Antibody variants against GTP cyclohydrolase 1 feedback regulatory protein

The surface covered by this antibody Fv was a mostly helical patch of GTP cyclohydrolase 1 feedback regulatory protein, where valine, alanine and leucine side chains lay among lysines and acidic residues. Every structure and binding outcome below came from computation, and none was measured.

Target sequence: MPYVLISTLIRLEIGPTIVGDEHSDVALMKELGATLHHRAGNPFKEWSVEDPPRIVLDKLEVLGYKLVGTTGIGQTAIWTLHKP

Starting Fv: VH: EVQLVQSGAEVKKPGESLKISCKGSGYDFTKYYIGWVRQMPGKGLEWMGDILSRLGTITYSEKFKVQVTISADKSISTAYLQWSSLKASDTAMYYCAREPNVLDAGPNEYDVYWGQGTLVTVSS VL: DIVMTQTPLSLSVTPGQPASISCRSSQSLLFKKGVYLLHWYLQKPGQSPQLLIYKASNRASGVPDRFSGSGSGTDFTLKISRVEAEDVGVYYCSQNYLTPETFGQGTKVEIK

Antibody residues carry H: for the heavy chain or L: for the light, numbered sequentially along each chain. Residues without a prefix belong to the target.

At the start, CDR-H2 supplied much of the interface. H:Leu55 rested against Glu31, Lys59, Val62 and Leu63, while H:Thr57 hydrogen-bonded to Lys59 and the Glu31 backbone. H:Asp50 and, from CDR-L3, L:Glu101 formed salt bridges with Lys30.

Round 1 made the replacement H:N101S in CDR-H3, where the asparagine had no stable contact with the target. The modelled interface improved, and this variant became the running best. The serine hydrogen-bonded to Glu31 and H:Leu103 reached Leu28, although H:Tyr33 lost its bond to the Glu31 backbone. The shorter side chain probably placed a donor where the glutamate could use it.

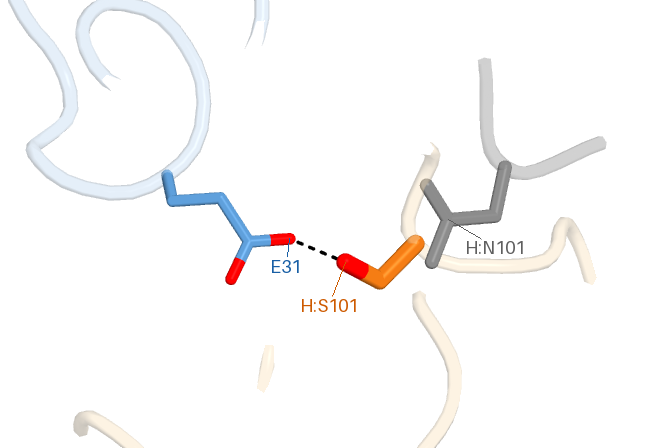
H:N101S beside Glu31, with the old side chain gray, the new one orange and the target's residues blue. Throughout, dashed lines are the polar contacts of just the one model drawn; only those that persist from model to model count as bonds in the text.

Round 2 tried H:E99Q at a CDR-H3 glutamate with no lasting target contact. It was predicted to be harmless but brought no gain, and was not kept. Glutamine found no partner either, suggesting that this charge mattered little.

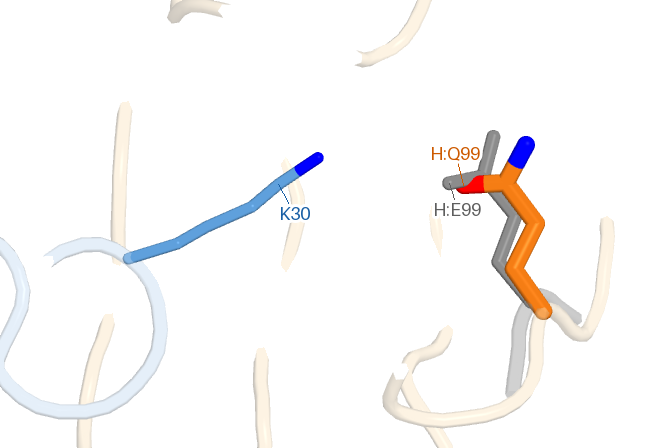
H:E99Q shown with Lys30.

In round 3, H:D50R changed a CDR-H2 aspartate that by then only grazed Lys30. The replacement was expected to hurt. No reliable pose emerged, but a long, positive side chain near the target's lysine was plausibly both repelled and crowded.

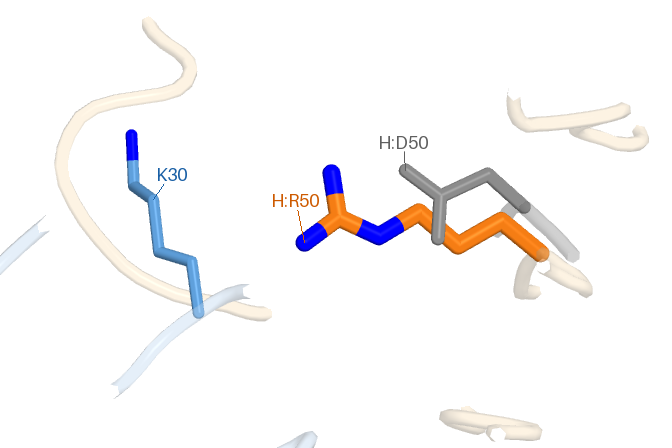
H:D50R shown with Lys30.

Round 4 applied H:L55F to the leucine lying against Glu31, Lys59, Val62 and Leu63. The modelled interface deteriorated sharply, and the antibody could not be placed with confidence. A rigid aromatic ring may have been too bulky for that space.

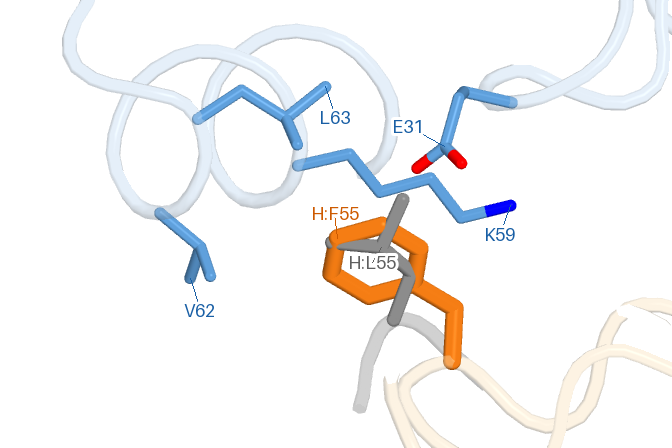
H:L55F with Glu31, Lys59, Val62 and Leu63.

Round 5 tested H:L55T on the same leucine, with the same neighbours. This was predicted to be very harmful. The pose was again uncertain, though a short, polar threonine probably could not cover the nonpolar surface that leucine had buried.

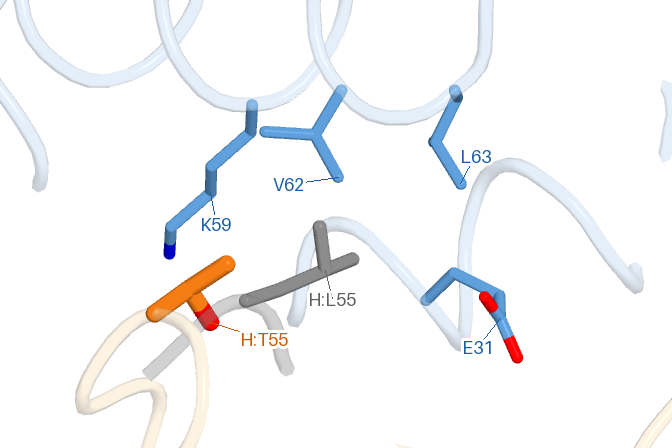
H:L55T, laid onto the earlier design's pose, with Glu31, Lys59, Val62 and Leu63.

Round 6 moved to CDR-L3 with L:Y97W, at a tyrosine that leaned on Val26. It was expected to hurt badly. No dependable complex was available to inspect, so crowding by the larger indole remained a guess.

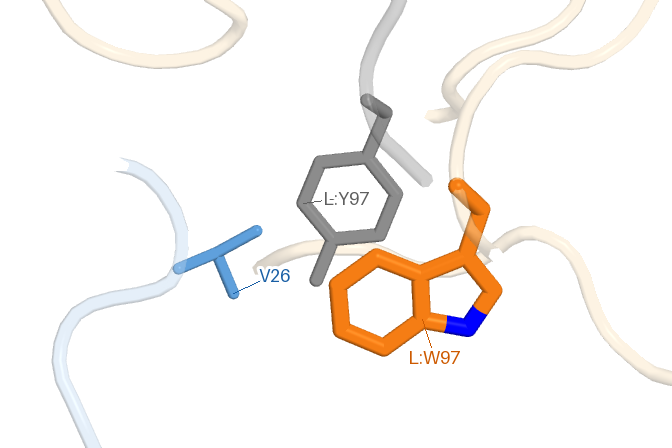
L:Y97W shown with Val26.

In round 7, H:T57I replaced the threonine that hydrogen-bonded to Lys59 and the Glu31 backbone. A large deterioration of the modelled interface followed, leaving no trustworthy pose. Isoleucine removed the hydroxyl and added bulk, both likely liabilities beside these polar partners.

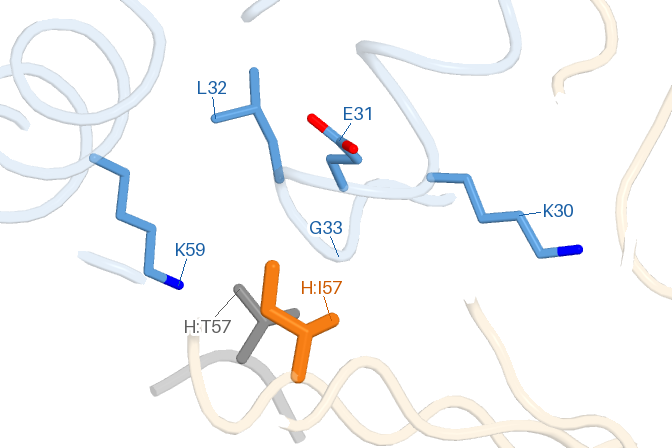
H:T57I with Lys30, Glu31, Leu32, Gly33 and Lys59.

Round 8 introduced H:V102L in CDR-H3, where valine touched Ala27. The modelled interface improved greatly, making H:N101S/H:V102L the running best. Leucine kept Ala27 and extended to Lys30. Elsewhere, H:Tyr33 gained hydrogen bonds to the backbone of Lys30 and Glu31, and L:Phe31 met Val26. The longer nonpolar side chain seemed to fill space along the helix and help neighbouring loops settle.

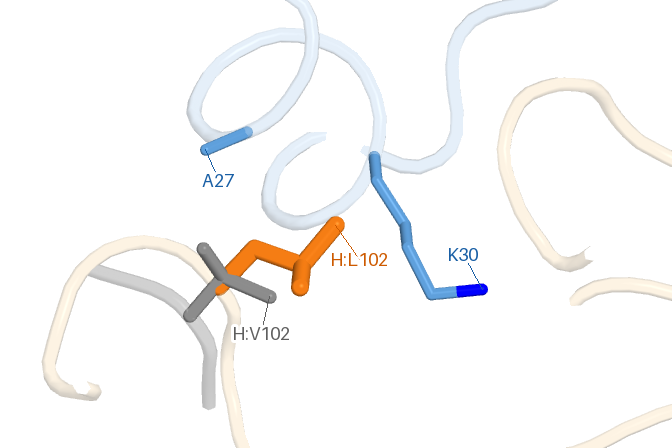
H:V102L with Ala27 and Lys30.

Round 9 made H:Y33D in CDR-H1, where the tyrosine hydrogen-bonded to the Lys30 backbone and to both backbone and side chain of Glu31. The replacement was predicted to be harmful. Aspartate held no steady contact, and H:Arg54 lost a salt bridge to Glu31, although H:Leu52 came against that residue. A short acid was probably a poor neighbour for the target's glutamate.

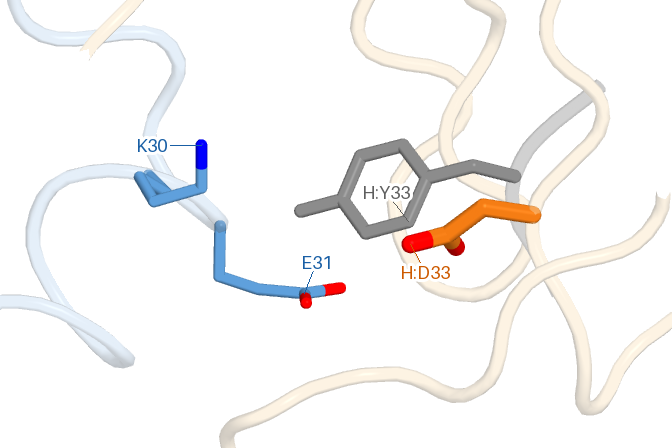
H:Y33D with Lys30 and Glu31.

Round 10 tried H:T57V at the threonine still bonded to Lys59 and the Glu31 backbone. It was expected to hurt. Valine lay against Leu32 and Lys59, and H:Leu52 touched Glu31, but the threonine's hydrogen bonds were gone. Because valine has nearly the same shape, the result pointed to the hydroxyl as the useful feature.

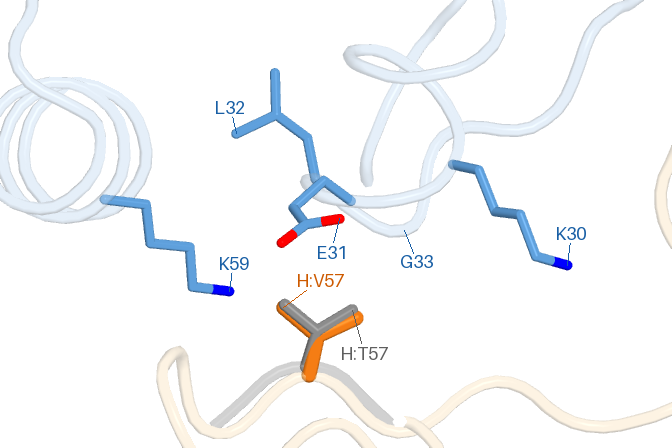
H:T57V with Lys30, Glu31, Leu32, Gly33 and Lys59.

In round 11, L:F31K changed a CDR-L1 phenylalanine that rested on Val26 and Ala27. This was predicted to be helpful, and it joined the running best. Lysine only brushed Asp25 and Ala27. H:Tyr33 gave up its hydrogen bonds, while it, H:Leu52 and H:Thr57 settled against Glu31. Attraction between the lysine and Asp25 may have contributed, but the contacts did not clearly explain the gain.

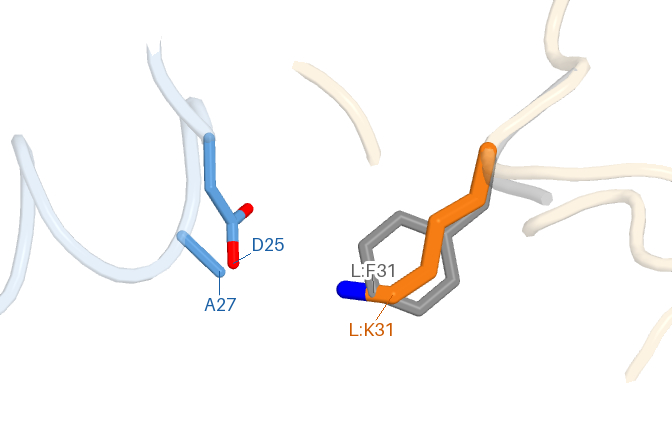
L:F31K with Asp25 and Ala27, the old binder laid onto the new pose.

Round 12 repeated H:L55T in this newer background, where leucine still met Glu31, Lys59, Val62 and Leu63. The modelled interface deteriorated severely. Threonine retained Val62 and Leu63 but lost Glu31 and Lys59, and a salt bridge gained between L:Glu101 and Lys30 did not compensate. Leucine's length was apparently needed to span both helical stretches.

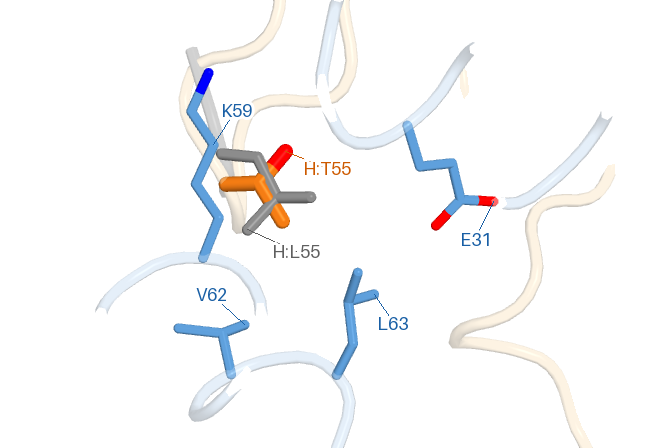
H:L55T with Glu31, Lys59, Val62 and Leu63.

Round 13 made H:S101T at a serine now only in faint contact with Glu31. The replacement was expected to hurt. Threonine both hydrogen-bonded to Glu31 and pressed against it, H:Thr57 bonded to Lys59, and H:Leu103 reached Ala27 and Leu28. However, H:Tyr33 lost its packing with Glu31, H:Thr59 with Lys30 and H:Leu102 with Ala27. The extra methyl may have bought local contact at the expense of the surrounding fit.

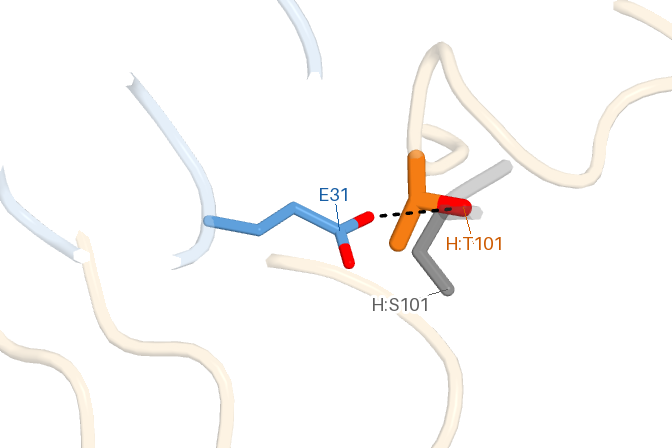
H:S101T shown with Glu31.

Round 14 tested H:R54K at a CDR-H2 arginine lying against Val62. The modelled interface was essentially unchanged, and arginine stayed. Lysine made the same contact, so the long aliphatic stem common to both was probably sufficient.

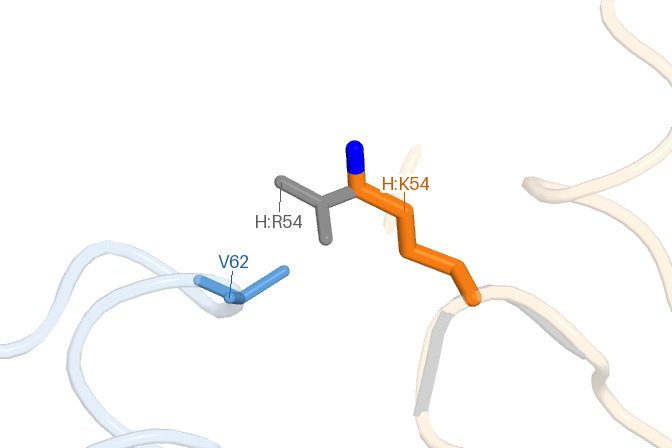
H:R54K shown with Val62.

In round 15, L:Y97V replaced the tyrosine on Val26. It was predicted to be harmless, though it did not displace the running best. Valine scarcely reached Val26, which suggested that the ring's contact was dispensable and that this site tolerated shrinking more readily than enlargement.

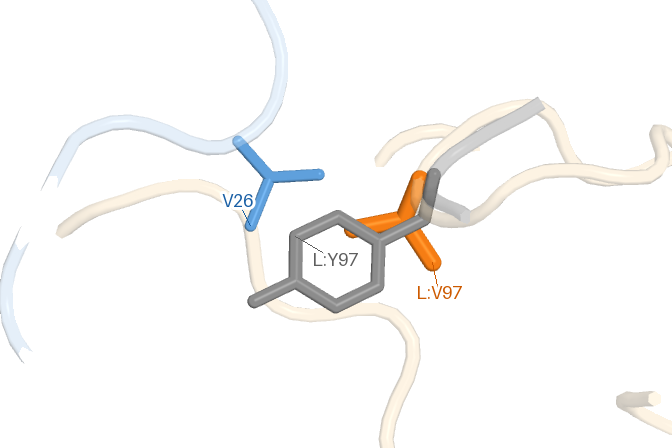
L:Y97V shown with Val26.

Round 16 applied H:Y33N to the tyrosine now resting on Lys30 and Glu31. This was expected to hurt greatly. Asparagine just skimmed Glu31, H:Thr59 left Lys30, and H:Leu102 lost Leu28 and its backbone hydrogen bond to Glu31. New contacts from L:Leu98 to Trp47 and L:Glu101 to Lys30 did not make up the difference. Removing the ring likely loosened the packing around Glu31.

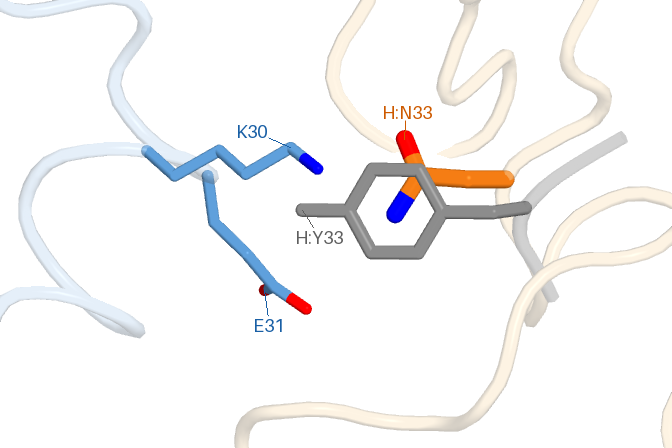
H:Y33N with Lys30 and Glu31.

Round 17 introduced H:L102D, where leucine covered Ala27, Leu28 and Glu31 and bonded to Glu31 through its own backbone. The modelled interface deteriorated steeply. Aspartate kept only a glancing touch on Ala27. Although H:Tyr33, H:Arg54 and H:Thr57 gained polar contacts, H:Thr59 lost Lys30, H:Leu103 lost Val62 and L:Leu98 lost Val26. A carboxylate was probably costly to bury on a nonpolar patch beside a glutamate.

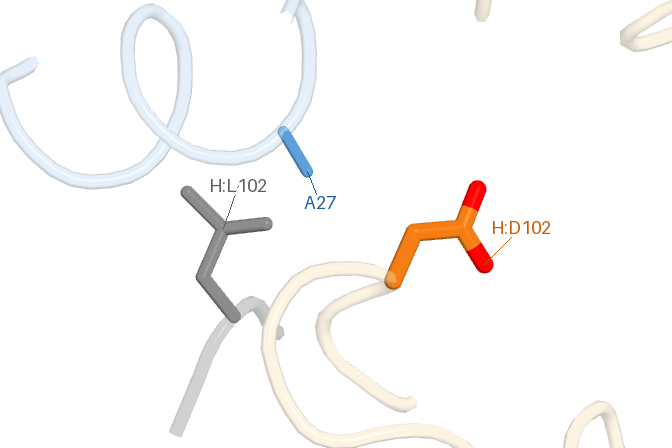
H:L102D with Ala27, the old binder laid onto the new pose.

Round 18 tried H:Y33F at the tyrosine lying on Lys30 and Glu31. The replacement was predicted to be harmless, with no advantage, and tyrosine was retained. Phenylalanine preserved that packing. H:Thr57 bonded to Lys59 and L:Leu98 met Trp47, while H:Leu52 left Glu31 and H:Thr59 left Lys30. Taken with aspartate and asparagine, this implied that the ring mattered more than its hydroxyl.

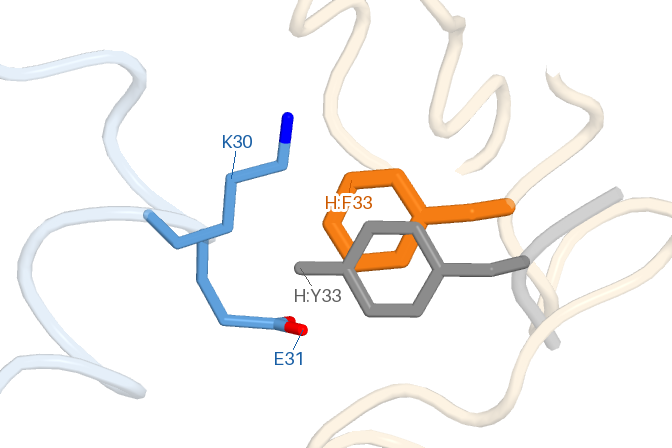
H:Y33F with Lys30 and Glu31.

The best design overall was H:N101S/H:V102L/L:F31K. Its interface was modelled with confidence and was greatly improved over the start.

Final Fv: VH: EVQLVQSGAEVKKPGESLKISCKGSGYDFTKYYIGWVRQMPGKGLEWMGDILSRLGTITYSEKFKVQVTISADKSISTAYLQWSSLKASDTAMYYCAREPSLLDAGPNEYDVYWGQGTLVTVSS VL: DIVMTQTPLSLSVTPGQPASISCRSSQSLLKKKGVYLLHWYLQKPGQSPQLLIYKASNRASGVPDRFSGSGSGTDFTLKISRVEAEDVGVYYCSQNYLTPETFGQGTKVEIK

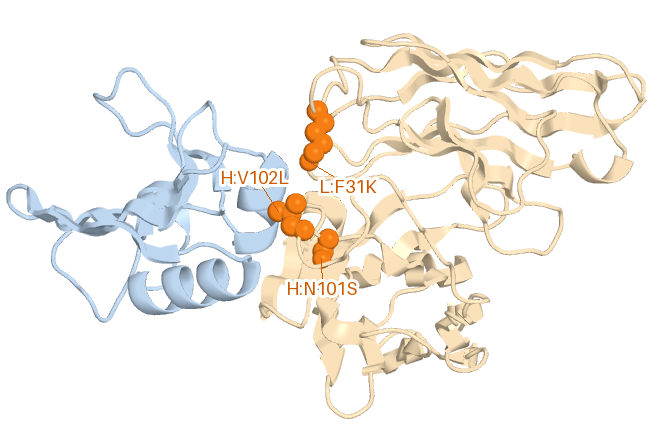
The whole final complex, with the target pale blue, the binder pale orange and side chains that differ from the start as orange spheres.

The predictions favored a binder that fitted closely around Lys30 and Glu31 and covered the nonpolar surface beside them. The positions that appeared to carry the interface were H:Leu55, reaching from Glu31 to Val62 and Leu63, H:Leu102 over Ala27 and Leu28, an aromatic ring at H:33, and the small, hydrogen-bonding H:Thr57. Serine was preferred to asparagine or threonine at H:101, and lysine to phenylalanine at L:31, near Asp25. There was latitude for lysine at H:54, glutamine at H:99 and valine at L:97. The changes to avoid were a ring or a short polar residue at H:55, short polar residues at H:33, nonpolar ones at H:57, an acid at H:102, tryptophan at L:97, and arginine in place of H:Asp50 opposite Lys30.